# Substitutions in a minibinder against a Nitrosomonas STAS domain

The target is a STAS domain from Nitrosomonas: MHRCGESSVAGTDARIRLEGNRLFVGGPVTYDNVVEVIRTGDAAIKADDMLIDLAGVTWVDSSAVSMLLEWMRTAQTYDRRIEFINLPSNLADLIELYDVGSLIPTDKPAESV

The starting minibinder is: SQEELEMLKSFKSIWEDILSWAARKIKNLPEGEVKERRKLEKRYRRVAEVIMEIHNMIQALEN

Co-folded model of the target and the binder:
Amino acid sequence: MHRCGESSVAGTDARIRLEGNRLFVGGPVTYDNVVEVIRTGDAAIKADDMLIDLAGVTWVDSSAVSMLLEWMRTAQTYDRRIEFINLPSNLADLIELYDVGSLIPTDKPAESV
Amino acid sequence: SQEELEMLKSFKSIWEDILSWAARKIKNLPEGEVKERRKLEKRYRRVAEVIMEIHNMIQALEN
């Protein structure tokens, strides 16, 4: 049974796809769908170091911040290295709003080196 | 589901740590920083609202 490329889980519109050690997250990330997205990412992170590509993320609420922080906790628990790339500006704005940027490593050039 | 419930509890724990951190920033703010204090207090309230939202979701799933 193949499940890659399309998720039709009711009440969730997010897409998550694993290719090697690269995890692609797309669509909205909200409380309605974030638990399933996190579960898939947790399984991937437990198995390997992971590059998490957020370019496809469209709409966010605080659950998207919860998602990033939960993945950091999983990585630390399983001694994995993870990095978030292509962080969309709406999510970056939330991270700044809650003042949690020091907890979330990203690949973009650090403005505050 | 039970998995959903466990994840929401993990979220709540994460946000409670953030709330404690926000509260500590307010406590340590020098006297006379009225504008900065109001900014930090608004941030604290926003974090508290996230926690309440998660708490309500947990309650709905447990009952």

All structures and effects described here are computational predictions, and none has been confirmed by experiment.

## p.Trp15Gln

The substitution p.Trp15Gln is expected to hurt severely. In the starting design, Trp15 on the binder's first helix rests against target Val65 and Tyr98 and hydrogen-bonds to Ser66. With glutamine, the binder cannot be placed reliably, which suggests that a polar amide is no replacement for the broad indole ring.

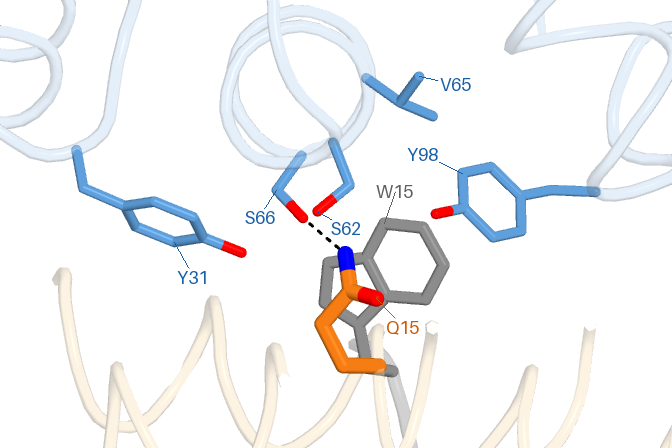
Close-up of p.Trp15Gln, with the old side chain in gray, the new one in orange and target residues, including Val65, Ser66 and Tyr98, in blue. Each close-up shows one of several predicted models, with close polar atoms joined by dashes; the text counts only contacts that most of the models share.

## p.Ile54Trp

The predicted effect of p.Ile54Trp, in the second helix, is neutral. Tryptophan keeps isoleucine's contact with target Tyr31 and also reaches Ser63 and Ser66. However, binder Phe11 leaves target Tyr31 and Val34, and binder Glu3 loses its salt bridge to target Arg39. Gains and losses may cancel, and isoleucine stays.

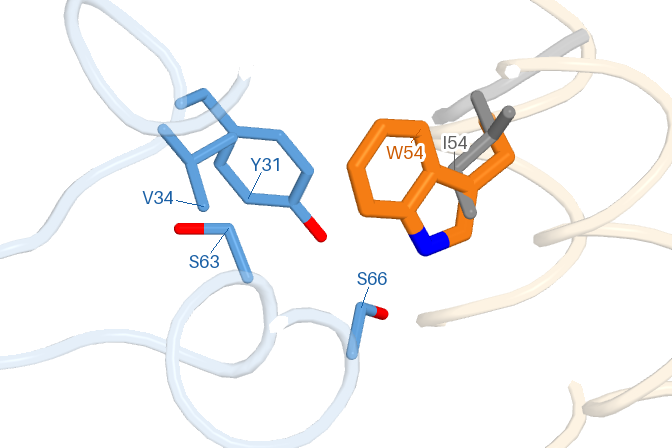
The p.Ile54Trp site with target Tyr31, Val34, Ser63 and Ser66.

## p.Met7Asn/p.Arg46Phe

Together, p.Met7Asn/p.Arg46Phe are predicted to impair binding greatly. Beforehand, binder Met7 lies against target Val35, Ile38 and Glu70, and binder Arg46 against target Leu97. The variant has no dependable pose. Losing methionine's nonpolar packing is a plausible cause, but the two substitutions cannot be separated.

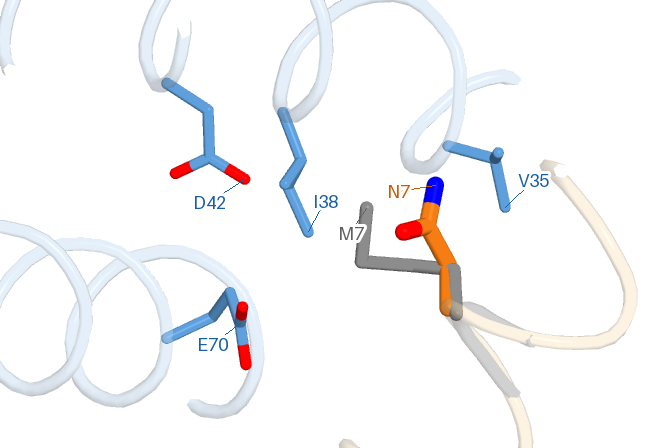
The p.Met7Asn site, with the variant laid onto the earlier pose, near target Val35, Ile38 and Glu70.

## p.Ser10Tyr/p.Phe11Asn

For p.Ser10Tyr/p.Phe11Asn, the predicted effect is negative. In the first helix, Tyr10 trades serine's hydrogen bonds to target Glu70 and Arg73 for packing against Arg73. Asn11 only grazes the target, where phenylalanine meets Tyr31, Val34, Ile38 and Ser66. Either loss could be responsible.

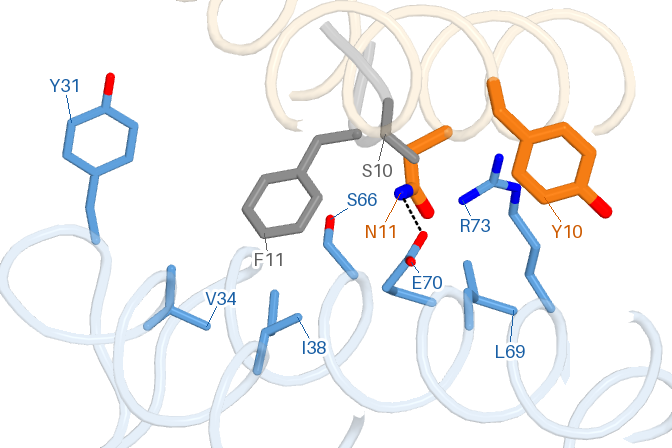
View of p.Ser10Tyr/p.Phe11Asn with target Tyr31, Ile38, Ser66, Glu70 and Arg73.

## p.Leu8Phe/p.Lys39Arg

The pair p.Leu8Phe/p.Lys39Arg is expected to help greatly, and both substitutions enter the running best. Binder Leu8 has no lasting contact, whereas phenylalanine reaches target Tyr31 and Val35, an aromatic and aliphatic patch well suited to a ring. Binder Glu53 also gains target Tyr31 and Ser62, while binder Trp21 leaves target Leu103. Binder position 39 has no stable contact before or after, so Phe8 is the likelier contributor, though it is not tested alone.

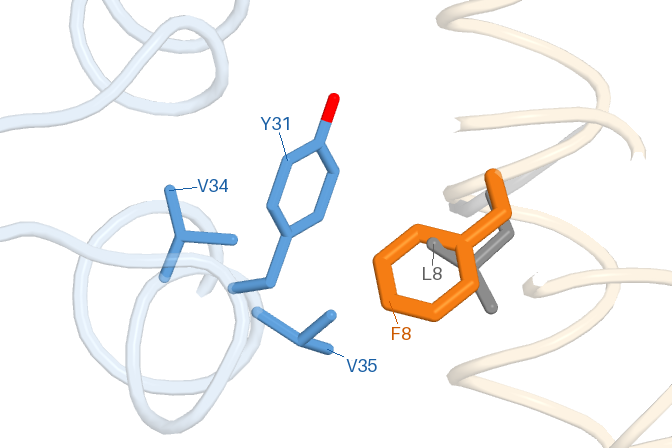
The p.Leu8Phe site with target Tyr31, Val34 and Val35.

## p.Val50Ile

The conservative p.Val50Ile is predicted to impair binding. Valine, on the second helix, touches target Ser62 and Tyr98, while isoleucine keeps only Tyr98. Although binder Trp21 regains target Leu103, the extra carbon seems to fit this site poorly.

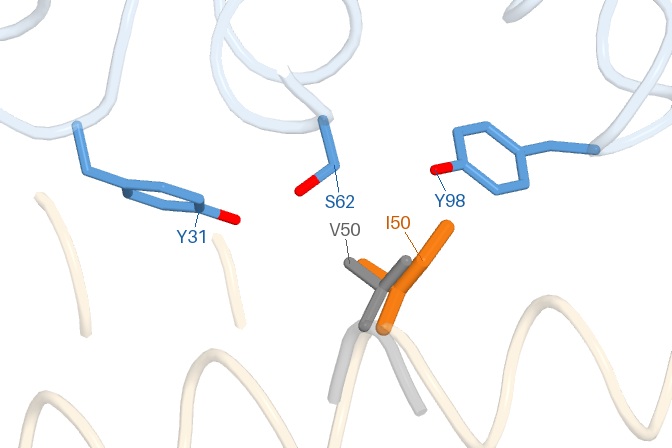
Close-up of p.Val50Ile with target Tyr31, Ser62 and Tyr98.

## p.Glu4Phe

Near the binder's amino terminus, p.Glu4Phe has a negative predicted effect. Both side chains lie against target Val35, so the contacts do not explain the difference.

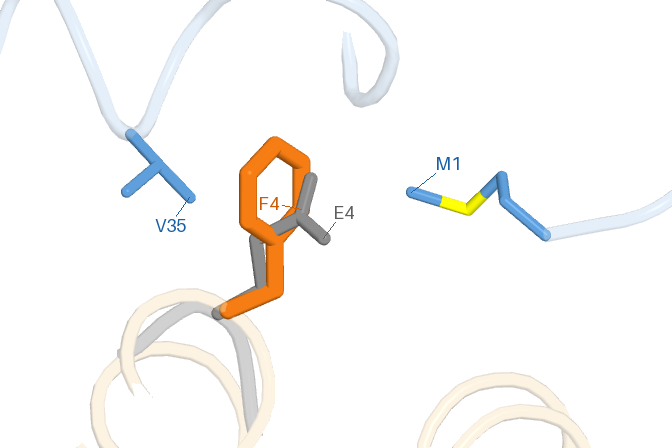
View of p.Glu4Phe with target Met1 and Val35.

## p.Trp15Leu

With p.Trp15Leu, the predicted effect is strongly negative. The binder adopts a different pose, in which leucine merely brushes target Leu69 and Leu103. Tryptophan's packing against target Val65 and Tyr98 is gone, as is its hydrogen bond to Ser66. Hydrophobicity alone appears insufficient to hold this helix in place.

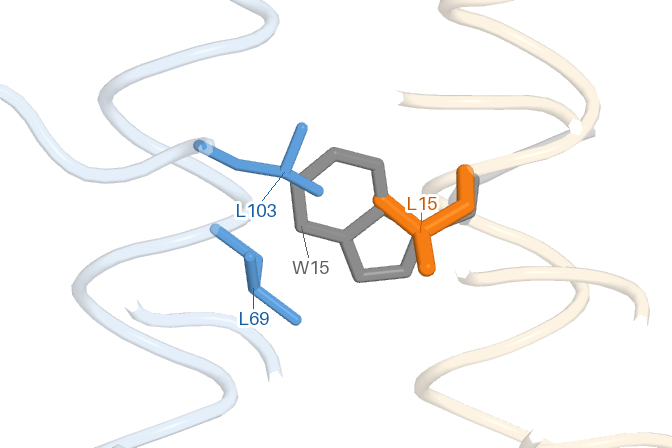
The p.Trp15Leu site, with the old binder laid onto the new pose, near target Leu69 and Leu103.

## p.Trp15Phe/p.Arg43His

The variant p.Trp15Phe/p.Arg43His is expected to hurt badly. Phenylalanine retains target Val65 and Tyr98 but lacks a ring NH to offer Ser66. On the second helix, His43 gives up arginine's contact with target Asp99 and instead lies against Leu97, hydrogen-bonding to its backbone. Binder Glu53 also loses its partners. Either substitution, or both, may account for the decline.

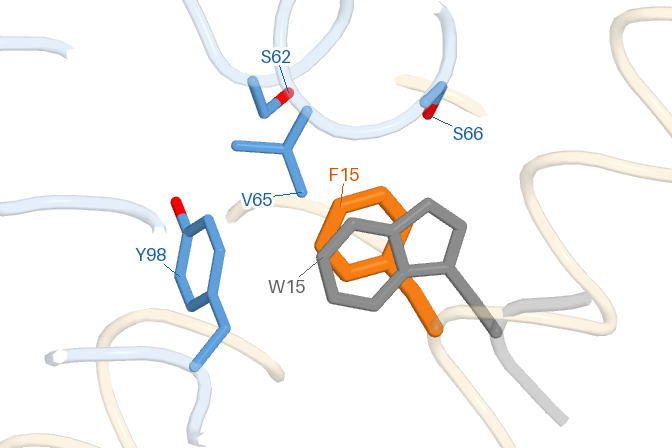
Close-up of p.Trp15Phe with target Ser62, Val65, Ser66 and Tyr98.

## p.Ile18Ser

In the first helix, p.Ile18Ser is predicted to impair binding. Isoleucine meets target Val100, whereas serine makes no persistent contact. It is probably too short and too polar for this hydrophobic surface.

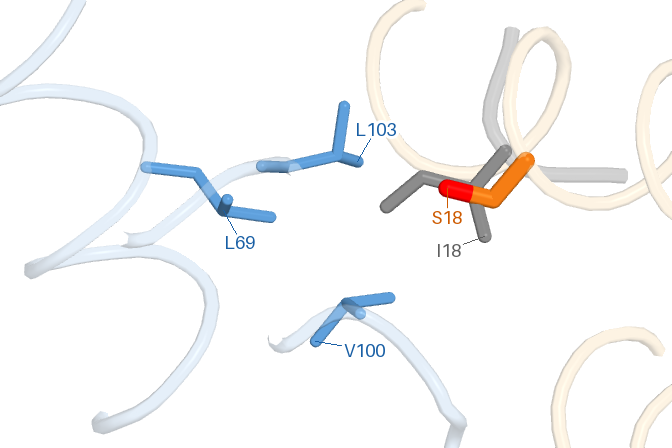
The p.Ile18Ser site with target Leu69, Val100 and Leu103.

## p.Phe11Ala

The substitution p.Phe11Ala is expected to hurt. Removing the ring forfeits packing against target Tyr31, Val34, Ile38 and Ser66. Alanine makes a backbone hydrogen bond to target Glu70, which apparently cannot repay the lost nonpolar contact.

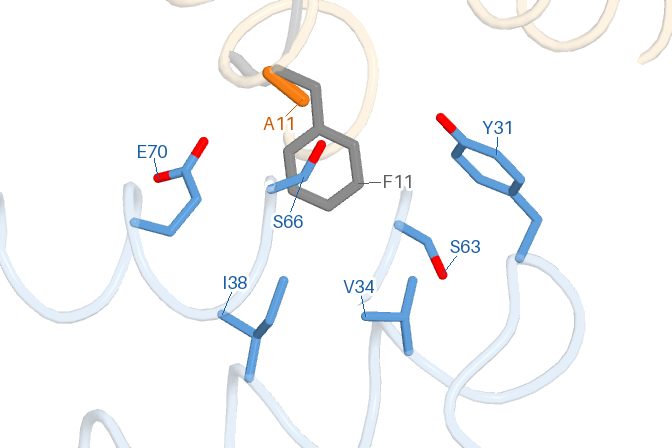
View of p.Phe11Ala with target Tyr31, Val34, Ile38, Ser66 and Glu70.

## p.Met57Ile

Late in the second helix, p.Met57Ile is predicted to leave binding essentially unchanged. Both side chains rest on target Tyr31, which seems to accept either nonpolar shape. The running best keeps methionine.

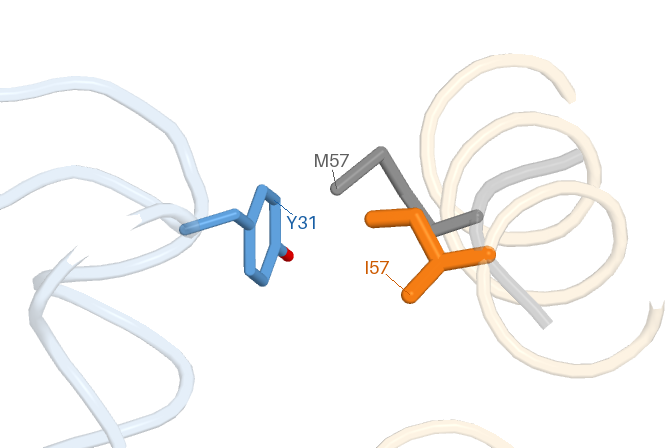
Close-up of p.Met57Ile with target Tyr31.

## p.Phe8Leu/p.Gln59Glu

The predicted effect of p.Phe8Leu/p.Gln59Glu is negative. Leucine touches target Tyr31 but misses Val35, and binder Glu4, Met7 and Glu53 also lose packing. Binder position 59 stays out of the interface. Since binder Arg39 is still present, this strengthens the case for Phe8, although the added charge at position 59 could also matter.

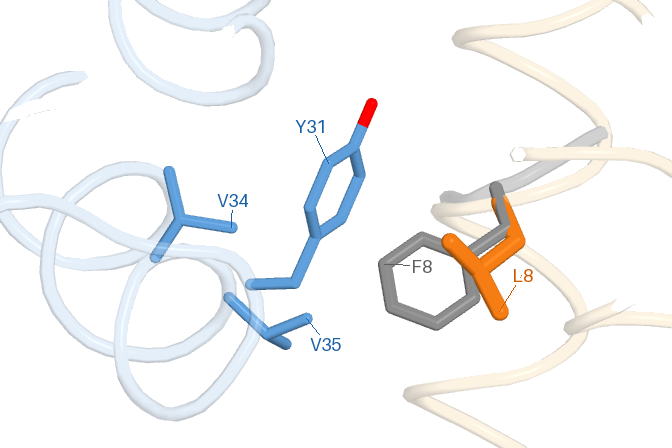
The p.Phe8Leu site with target Tyr31, Val34 and Val35.

## p.Arg46Asn

In the second helix, p.Arg46Asn is predicted to improve binding and joins the running best. Both residues contact target Leu97 and Tyr98, so no new partner explains the gain. A short, neutral side chain may be easier to settle beside these largely nonpolar residues than a long, charged one.

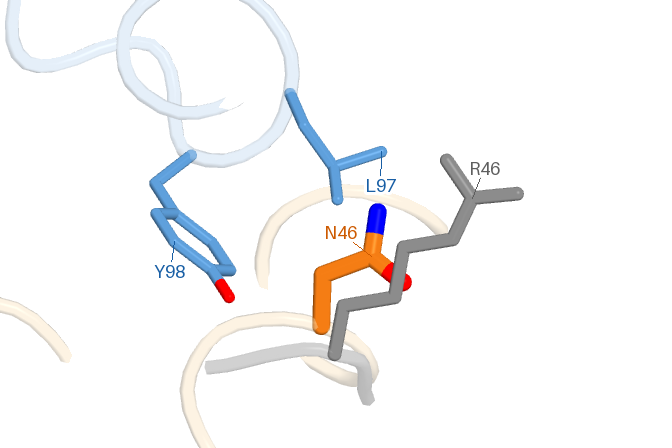
View of p.Arg46Asn with target Leu97 and Tyr98.

## p.Phe11Gly

For p.Phe11Gly, the predicted effect is strongly negative. In the running best, phenylalanine covers target Val34, Ile38 and Ser66, while glycine makes only glancing contact with Glu70. Glycine probably leaves a gap, and its flexibility may also weaken the first helix.

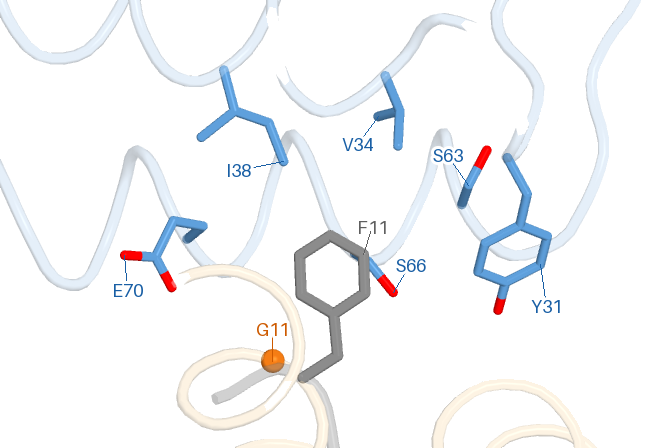
Close-up of p.Phe11Gly with target Val34, Ile38, Ser66 and Glu70.

## p.Ile18Leu/p.Val50Pro

The combination p.Ile18Leu/p.Val50Pro is predicted to impair binding sharply. Binder Leu18 keeps target Val100 but loses Leu103, and binder Trp15 parts from target Leu69. Proline touches target Ser62 and Tyr98 just as valine does. It lacks a backbone NH, however, and may distort the second helix, though its share of the decline cannot be isolated.

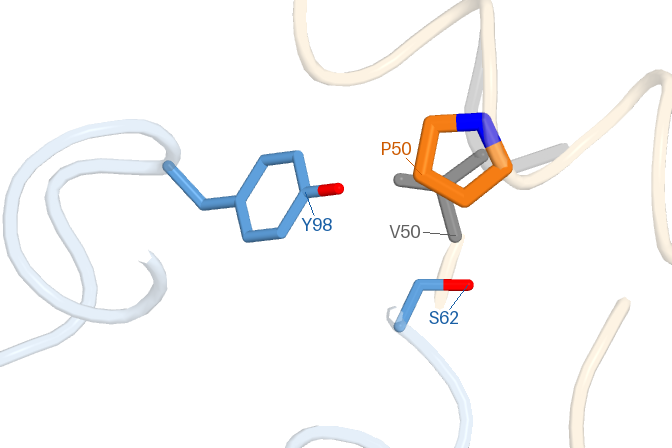
The p.Val50Pro site with target Ser62 and Tyr98.

## p.Phe11Leu

The substitution p.Phe11Leu is expected to help and is carried forward. Leucine keeps target Ile38 and Ser66 and exchanges Val34 for Glu70, while binder Ser10 loses its hydrogen bond to that glutamate. Given the alanine and glycine results, the site seems to need nonpolar bulk, with leucine perhaps fitting more comfortably than a rigid ring.

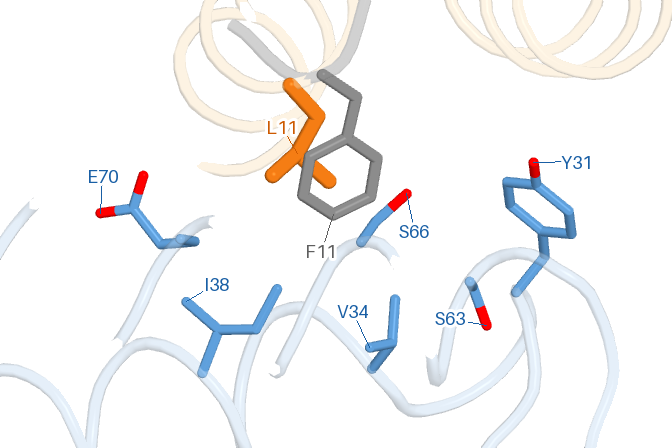
View of p.Phe11Leu with target Val34, Ile38, Ser66 and Glu70.

## p.Ser10Gln/p.Leu11Tyr

The pair p.Ser10Gln/p.Leu11Tyr has a strongly negative predicted effect. Binder Gln10 hydrogen-bonds to target Glu70, which serine now only skims, and Tyr11 meets target Ile38, Ser66 and Glu70, as leucine does. These contacts do not account for the drop. Tyrosine may crowd the site or bury its hydroxyl unfavorably, but glutamine could also contribute.

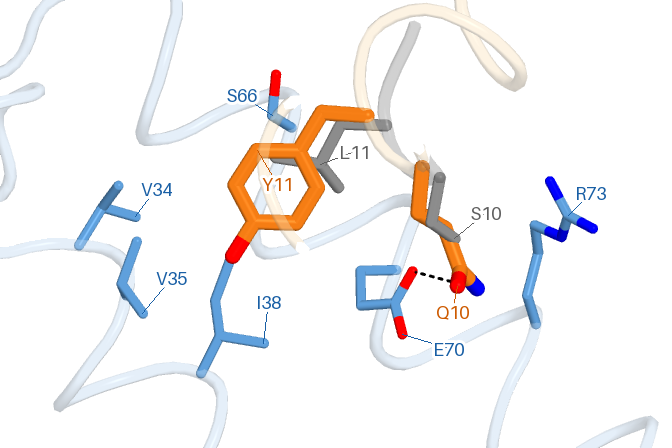
Close-up of p.Ser10Gln/p.Leu11Tyr with target Ile38, Ser66, Glu70 and Arg73.

## p.Glu4Met/p.Glu53Asp

The variant p.Glu4Met/p.Glu53Asp is expected to hurt. Binder Glu4 rests on target Val35, which methionine hardly reaches. On the second helix, Glu53 lies against target Tyr31 and hydrogen-bonds to both Tyr31 and Ser62. Aspartate has the same charge but holds none of these contacts, probably because it is one carbon shorter. The losses at either position could explain the result.

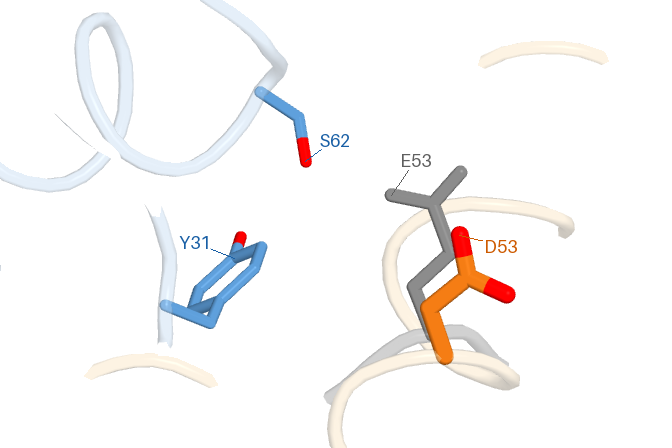
The p.Glu53Asp site with target Tyr31 and Ser62.

## The overall best design

The best design carries p.Leu8Phe/p.Phe11Leu/p.Lys39Arg/p.Arg46Asn. It is predicted to bind far better than the starting minibinder, and its interface is modelled with confidence.

Its sequence is: SQEELEMFKSLKSIWEDILSWAARKIKNLPEGEVKERRRLEKRYRNVAEVIMEIHNMIQALEN

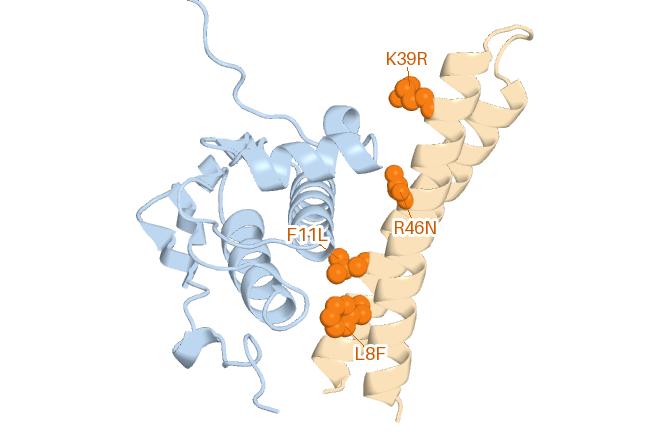
The whole final complex, with the target in pale blue, the binder in pale orange and the side chains that differ from the start as orange spheres.

## What this target wants from a binder

The predictions favor a largely nonpolar face on the binder's first helix, anchored by Trp15. Its indole lies against target Val65, Leu69 and Tyr98 and hydrogen-bonds to Ser66, and every variant without it fares far worse. Position 11 does best with leucine, a medium-sized aliphatic side chain against target Ile38, Ser66 and Glu70. A ring at position 8 appears to suit target Tyr31 and Val35. Binder Met7 extends the nonpolar face toward target Val35 and Ile38, and binder Ile18 toward target Val100 and Leu103.

On the second helix, the predictions favor a compact valine at position 50, against target Ser62 and Tyr98, and asparagine over arginine at position 46. The best design also pairs binder Arg43 with target Asp99, and binder Glu53 with target Tyr31 and Ser62, although each is varied only alongside another substitution. Positions 54 and 57, both on target Tyr31, each tolerate the one nonpolar alternative tried.

The predictions argue against replacing Trp15, against very small or polar side chains at binder positions 11 and 18, and against phenylalanine at position 4 or isoleucine at position 50. Asparagine at 7, tyrosine at 11 and proline at 50 are also suspect, on the weaker evidence of paired substitutions.